User: How can a nanobody grip a site that mixes positive charges, an exposed aromatic ring and a stretch of open backbone? The target is a DUF6593 domain-containing protein from Paramarasmius palmivorus.

Target sequence: MDLIFPNQNTSTTTFTLSSGQALYKTSTDLGAKHSKTILIKKLDPDLKENGSGERDMAFLEIHKFHDDVCRVWGRDVALKTDGLFTSARSFDASDGKRYTWKFESSIGRGELKNASGEIIALSEKYPAQMKLTIEGDGLKIADDIVATFVIADQWARITNAGYGAPVGKSDIGSGILGSAIASGV

Starting nanobody: QVQLQESGGGLVQAGGSLRLSCAASGTIISINDFGWYRQAPGKEREFVAAIEDDGDPEYADSVKGRFTISRDNAKNTVYLQMNSLKPEDTAVYYCAVIVPTEDGDDSAMYWGQGTQVTVSS

Backbone model:
């Protein structure tokens, strides 16, 4: 499954299938200045008989200095660092299994691996857009993948985000999705 | 760029007090947030306290009621008053700051070099 979205902040965007069908929509509430709330809706055109075809899939509350809130279909998901001086983030998915995000922001690439080290989701940057590919065992946890991808993008938009980051200069960029193809930001 | 300078660490007896300072310098338009973190030998870096630009403090449960964070925006400086110190408070204490980037969607985080706090029995 390929999800296409603009090369910009995922806090307010639409994830679209390669067919052109919108599947996920994110919206942001900036009510408190030290926290950010993101709602992720799953779009299902087959439900339009009984409603808008939108369902509240995930609730994210982003904090800069302490644990974020991530709920997917009401289940708490903790996206955590794997240790000091690492960009890797791990979580337990709805299938009861552990998965790890690793991002290479310099090339706009993200890889989600299962416990066996198999890549089950891949984010890739293109000149005009981003693509999130979900395959294999990832298809059963796609909602968890999208929610954890959005929260990881918010972390990457604080350059050197992650409470074990090395002391040094911040990375200049626009998150894990990056605008490195766009010149001189 | 931003540089951070921590000071006020040292050796103190259990039950004693220390005051840490962290001054930010360099090219700074504003500072959104200050944070204090600590790392004990063989442990992960942990959150201690944070203070937002309107002065709302947050604390780890392990330090609540004993530690007080404050900021002086005119000096771009954050303070950590540490009272009733315990041997388990022994760590390197790191200052962190978050500053906005010009586009407003991104932020930059800078870390200090750390200051040693040692609490003896």
């Amino acid at each position: 499954m390929d999800l296409i979205f603009p090369n910009q902040n995922t806090s307010t965007t639409t994830f679209t299938l390669s067919s052109g069908q919108a599947l996920y929509k994110t919206s942001t509430d900036l009510g408190a200045k030290h926290s950010k709330t993101i709602l992720i809706k799953k779009l299902d055109p087959d439900l339009k008989e009984n409603g808008s075809g939108e369902r509240d899939m995930a609730f994210l509350e982003i904090h800069k200095f302490h644990d974020d809130v991530c709920r997917v279909w009401g289940r708490d998901v903790a996206l955590k660092t794997d240790g000091l001086f690492t960009s890797a983030r791990s979580f337990d998915a709805s299938d009861g299994k552990r998965y790890t995000w690793k991002f290479e922001s310099s090339i706009g690439r993200g890889e989600l691996k299962n416990a066996s080290g198999e890549i089950i989701a891949l984010s890739e940057k293109y000149p005009a857009q981003m693509k999130l590919t979900i395959e294999g065992d990832g298809l059963k946890i796609a909602d968890d993948i999208v929610a954890t991808f959005v929260i990881a993008d918010q972390w990457a938009r604080i350059t050197n985000a992650g409470y074990g980051a090395p002391v040094g200069k911040s990375d200049i960029g626009s998150g894990i999705l990056g605008s490195a193809i766009a010149s001189g930001v | 760029q931003v540089q951070l300078q921590e000071s006020g660490g040292g050796l103190v007896q259990a039950g004693g007090s220390l005051r840490l300072s962290c001054a930010a310098s360099g090219t700074i338009i504003s500072i959104n947030d200050f944070g204090w973190y600590r790392q004990a030998p063989g442990k992960e870096r942990e959150f201690v306290a944070a203070i937002e630009d309107d002065g709302d403090p947050e604390y780890a449960d392990s330090v609540k009621g004993r530690f007080t964070i404050s900021r002086d925006n005119a000096k771009n400086t954050v303070y950590l008053q540490m009272n009733s110190l315990k041997p388990e408070d022994t760590a390197v204490y790191y200052c962190a700051v978050i500053v906005p980037t010009e586009d407003g969607d991104d932020s930059a985080m800078y870390w200090g070099q750390g200051t040693q706090v040692t609490v003896s029995s």

Advisor: It has to match charges, cover the ring and offer backbone hydrogen bonds all at once. Every structure and outcome here is computed from models, not measured. Numbering runs sequentially along each chain, without an antibody scheme, and each mutant is built on the reference, the best design so far.

User: What does E52Y do? In the binder's CDR2, E52 rests against target H34.

Advisor: Predicted affinity is much higher, and this becomes the reference. Y52 reaches target K64 and F65 as well as H34, while binder D54 gains a hydrogen bond to H34. The broad ring probably covers this patch better than glutamate.

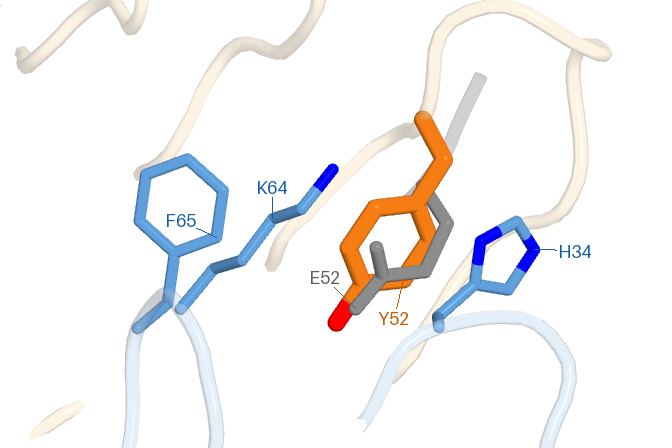
E52Y beside target H34, K64 and F65, with the old side chain gray, the new one orange and the target blue. Only one of the repeated predictions is pictured each time, with dashes for its possible hydrogen bonds; the discussion ignores those that don't recur across predictions.

User: And D33R/D54I/I98V? D33 in CDR1 forms a salt bridge with target K64, D54 pairs with target K33, and I98 in CDR3 lies against target K64 and F65.

Advisor: It comes out far behind in the prediction, with no reliable binding arrangement. Removing two acids and adding a positive charge near lysines is a plausible cause.

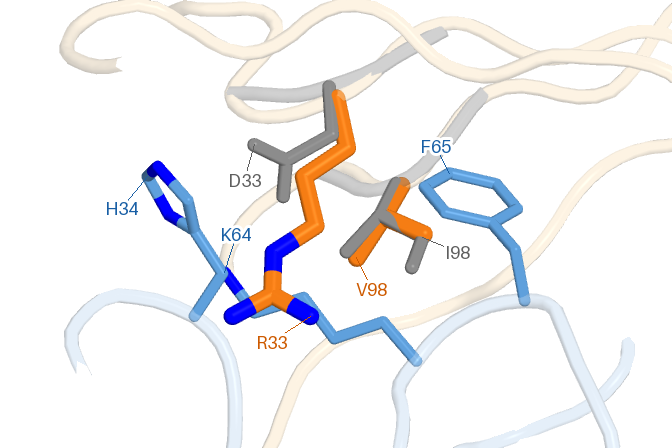
D33R and I98V overlaid on the reference pose, near target H34, K64 and F65.

User: What about F34Y/A108V/Y110W? Binder F34 grazes target F65; in CDR3, A108 grazes target T159 and Y110 contacts A161.

Advisor: This outperforms in silico, and all three mutations carry forward. Their own contacts change little, although V108 now brushes A161. Binder R45 and W111 gain hydrogen bonds to the backbone of target G164 and A161, respectively, while binder Q39 leaves target L84. CDR3 may sit more snugly, but no single mutation can be credited.

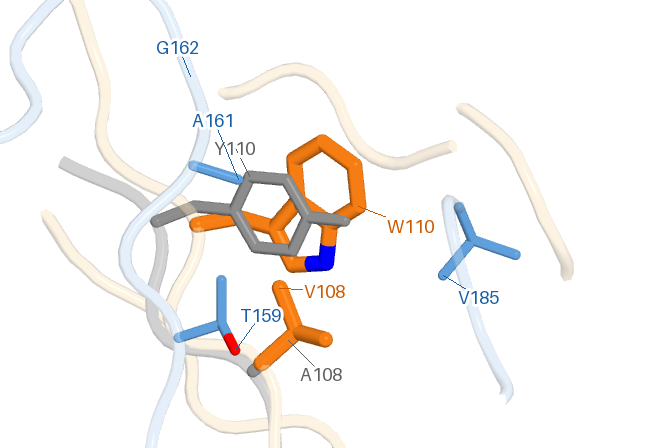
Y110W and A108V with target T159, A161 and G162.

User: How does G35V/D54E/D105Q fare? G35 skims target F65, D54 binds target K33 and H34, and D105 binds target N9 and R157.

Advisor: It is expected to reduce affinity. V35 contacts F65, but E54 and Q105 form no salt bridges, and binder D56 loses its bonds to K33 and H34. Those polar losses may outweigh the added packing.

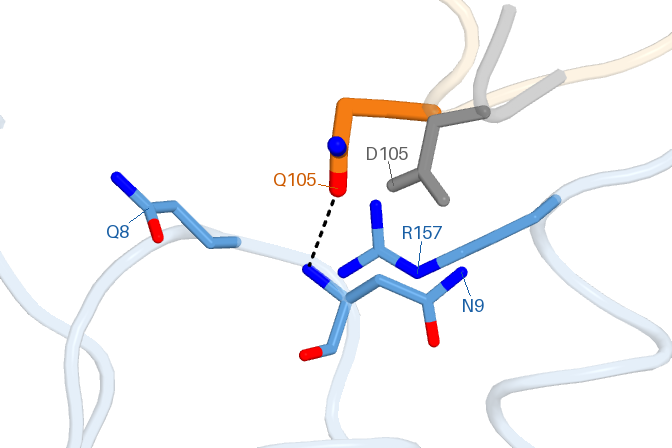
D105Q near target Q8, N9 and R157.

User: What if Y34F/Y52E/V108A restores three starting residues? Y52 covers target H34 and F65, while Y34 brushes target F65 and V108 brushes T159 and A161.

Advisor: The mutant underperforms badly in silico. E52 only skims its neighbors, A108 has no steady contact, and binder D56 loses its hydrogen bond to H34. Given the earlier E52Y result, losing that ring probably matters.

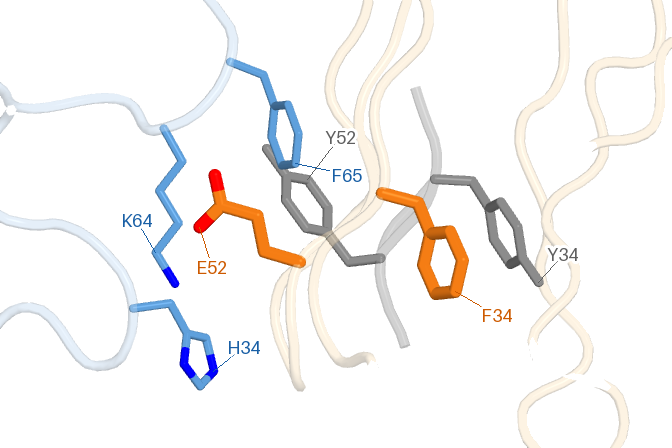
Y52E and Y34F beside target H34, K64 and F65.

User: What about S107F alone? The backbone of binder S107 hydrogen-bonds to that of target R157 and T159.

Advisor: Predicted affinity is lower. Both backbone bonds survive, but the ring gains no steady contact, and binder E58 stops packing against target H66. Bulk may be awkward here, though the contacts don't settle why.

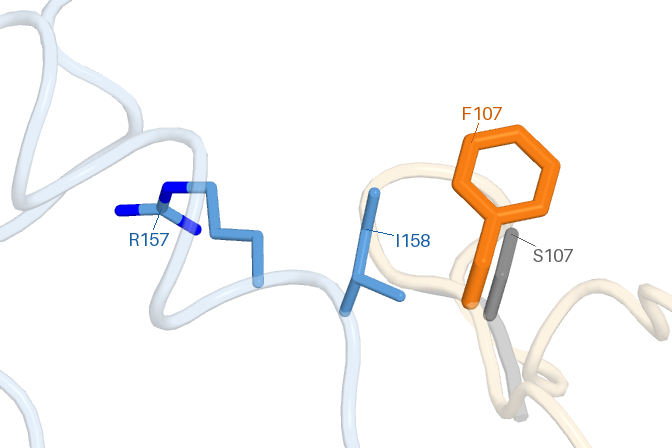
S107F next to target R157 and I158.

User: And D33N/G35P/Y52S? All three positions touch target F65, with D33 also pairing with K64 and Y52 covering H34.

Advisor: The combination is predicted to be very harmful, and no dependable complex emerges. Losing the charge, losing the ring and constraining the backbone with proline could each contribute.

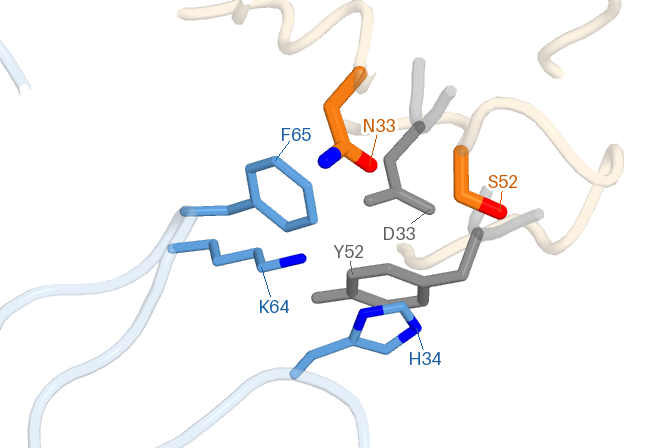
D33N and Y52S with target H34, K64 and F65.

User: What does S107Y do to serine's backbone pairing with target R157 and T159?

Advisor: It comes out behind in the prediction. Y107 keeps only the T159 bond. As with phenylalanine, a large ring seems to suit this position less well than serine.

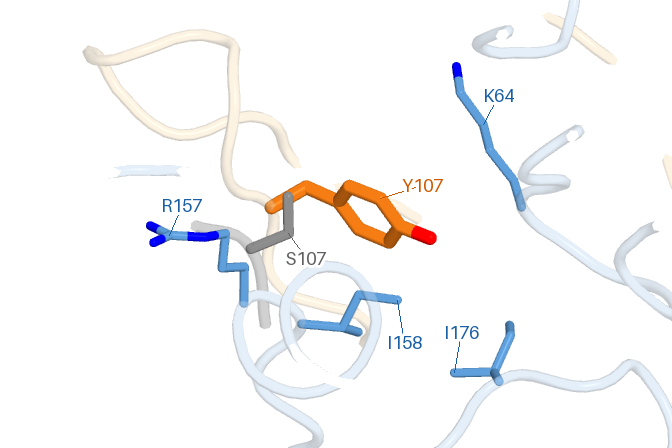
S107Y among target K64, R157, I158 and I176.

User: How about D103S/S107I/V108A in CDR3? D103 has no steady contact, S107 makes that backbone pairing, and V108 grazes target T159 and A161.

Advisor: Predicted affinity falls sharply, and the binder shifts. I107 reaches target I158 and holds T159, but its R157 bond goes, as does binder D106's salt bridge to R157. Binder R45 also releases target G164 and P166. A branched side chain may disturb the pairing, though it is not isolated here.

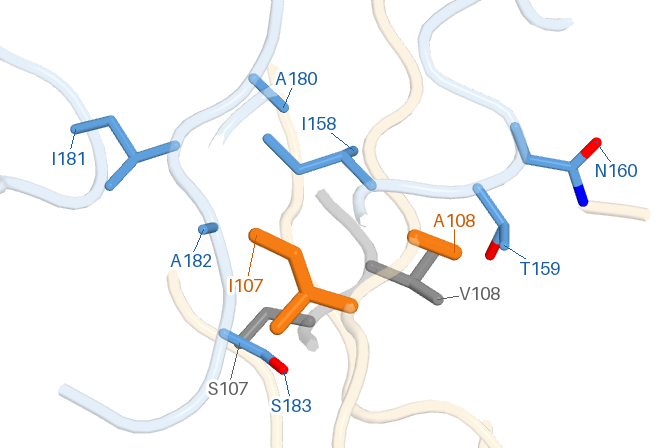
S107I and V108A near target I158, T159 and N160.

User: And Y52L/D56E/V108T? Y52 lies against target H34 and F65, D56 bonds to target K33 and H34, and V108 skims target T159 and A161.

Advisor: It trails far behind in silico. L52 retains both neighbors and T108 contacts T159, but E56 loses the salt bridge and hydrogen bond. Charge alone seems insufficient at 56, where aspartate's shorter reach may matter.

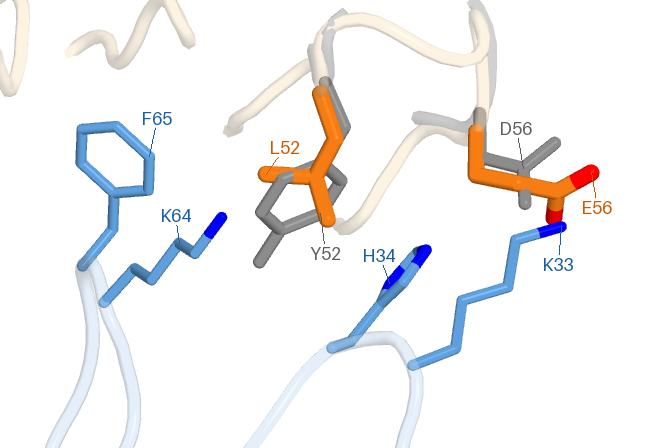
Y52L and D56E beside target K33, H34, K64 and F65.

User: What happens with D33M/D56M/D106S? These aspartates pair with target K64, K33 and R157, respectively.

Advisor: A large drop in affinity is expected. The methionines still contact the target, but all three salt bridges vanish, and binder R45 and W111 lose contacts around target G164. Nonpolar packing apparently cannot replace the charge pairs.

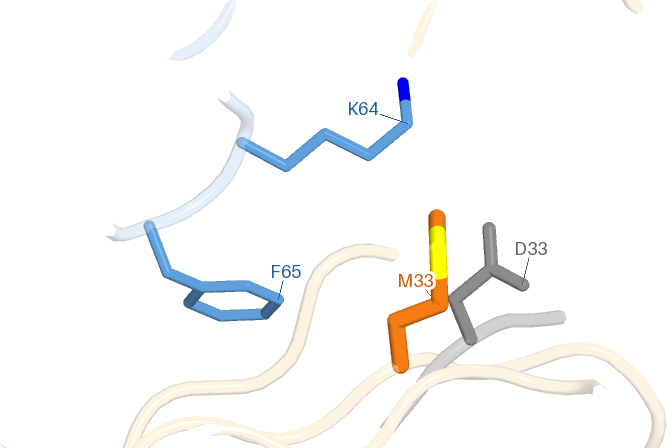
D33M against target K64 and F65.

User: What about Y34F/Y52I/T101V? Y34 grazes target F65, Y52 covers target H34 and F65, and T101 has no steady partner.

Advisor: This underperforms in silico. I52 contacts H34, K64 and F65, yet binder D54 and D56 both lose their hydrogen bonds to H34. Tyrosine may help position that histidine, although the other mutations could contribute.

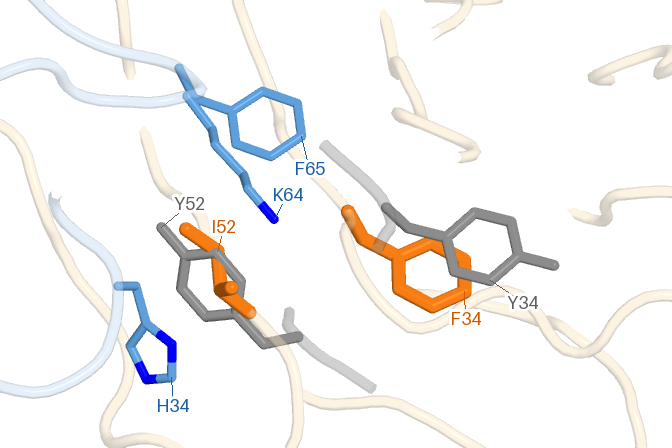
Y52I and Y34F near target H34, K64 and F65.

User: And A50R/V108I/W110Y? A50 in CDR2 sits against target F65, W110 rests on target A161, and V108 brushes T159 and A161.

Advisor: Predicted affinity is much lower, and the binder moves. R50 still meets F65, but Y110 has no steady contact and binder E58 releases target H66. Arginine may crowd the space around F65, while the smaller ring at 110 may also cost something.

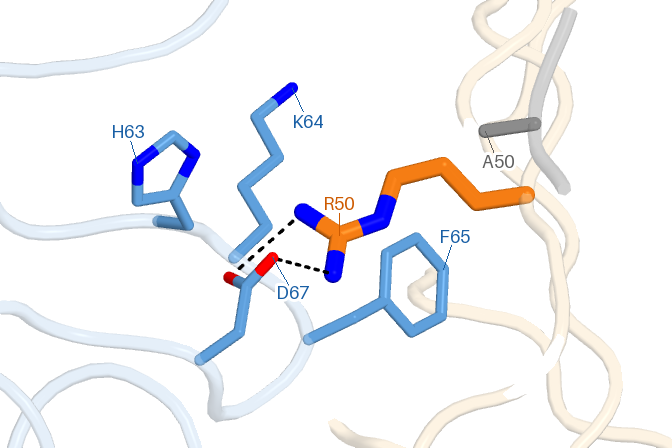
A50R among target H63, K64, F65 and D67.

User: How does D33N/I98L/D106G do? D33 and D106 pair with target K64 and R157, and I98 contacts target K64 and F65.

Advisor: It is predicted to be strongly harmful. The binder shifts and L98 adds target I158, but both salt bridges disappear, along with hydrogen bonds from binder R45 and E58. The lost charges are plausible causes.

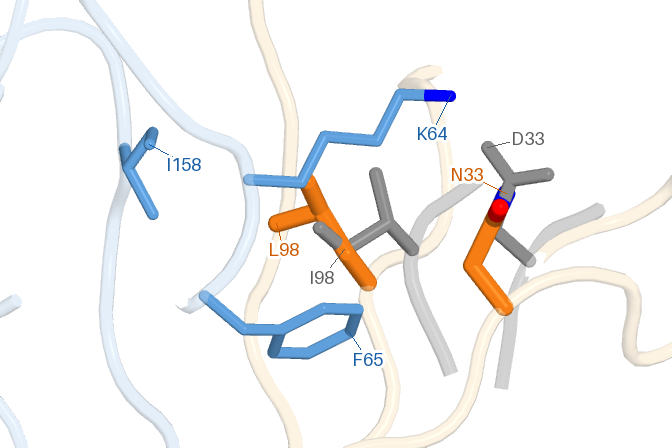
I98L and D33N with target K64, F65 and I158.

User: What about D33R/G35A/S107P? D33 pairs with target K64, G35 skims target F65, and S107 bonds to the target's backbone.

Advisor: It lands far behind in the prediction, without a trustworthy pose. Arginine could repel K64, and proline lacks the amide hydrogen used in backbone pairing.

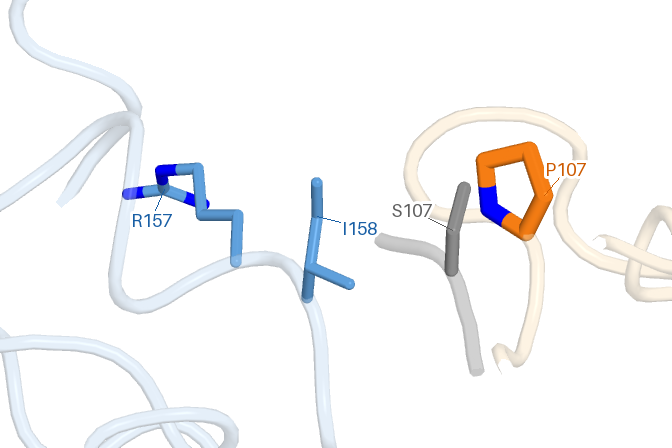
S107P overlaid on the reference pose, beside target R157 and I158.

User: And D105E? D105 has a hydrogen bond to target N9 and a salt bridge to R157.

Advisor: It is predicted to be harmless but no help, so the reference stays. E105 keeps the N9 bond and loses the salt bridge. That bridge may be dispensable because binder D106 also pairs with R157.

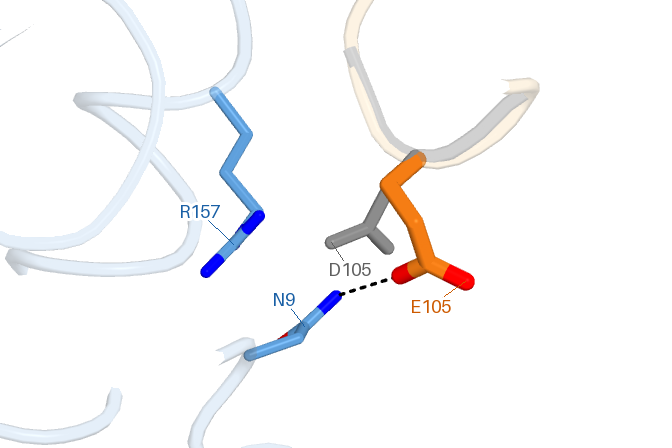
D105E near target N9 and R157.

User: Which design is best overall, and what does this target want?

Advisor: The best is E52Y/F34Y/A108V/Y110W, far ahead of the start in the prediction, with a moderately confident modelled interface.

Final sequence: QVQLQESGGGLVQAGGSLRLSCAASGTIISINDYGWYRQAPGKEREFVAAIYDDGDPEYADSVKGRFTISRDNAKNTVYLQMNSLKPEDTAVYYCAVIVPTEDGDDSVMWWGQGTQVTVSS

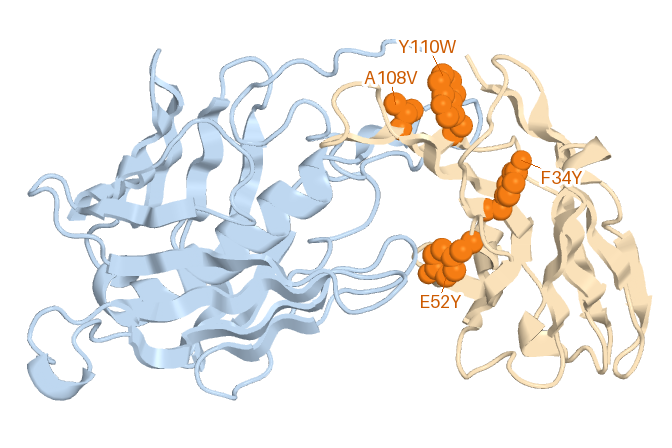
The whole final complex, with the target pale blue, the binder pale orange and the changed side chains as orange spheres.

The predictions favor surrounding target F65 with binder Y37, F47, a small A50, I98 and M109, plus a tyrosine at 52 that also covers target H34. That tyrosine has the clearest individual support. They favor aspartates at binder 33, 54, 56 and 106, facing target K64, K33 and R157, though that evidence comes from combined mutations. Position 105 accepts either acid.

Binder S107, M109 and W111 pair with the target's backbone from R157 to A161, with serine preferred at 107. Y34, V108 and W110 are supported as a group. The predictions argue against neutralizing or reversing the key acids, shrinking the ring at 52, and placing bulk or proline at 107.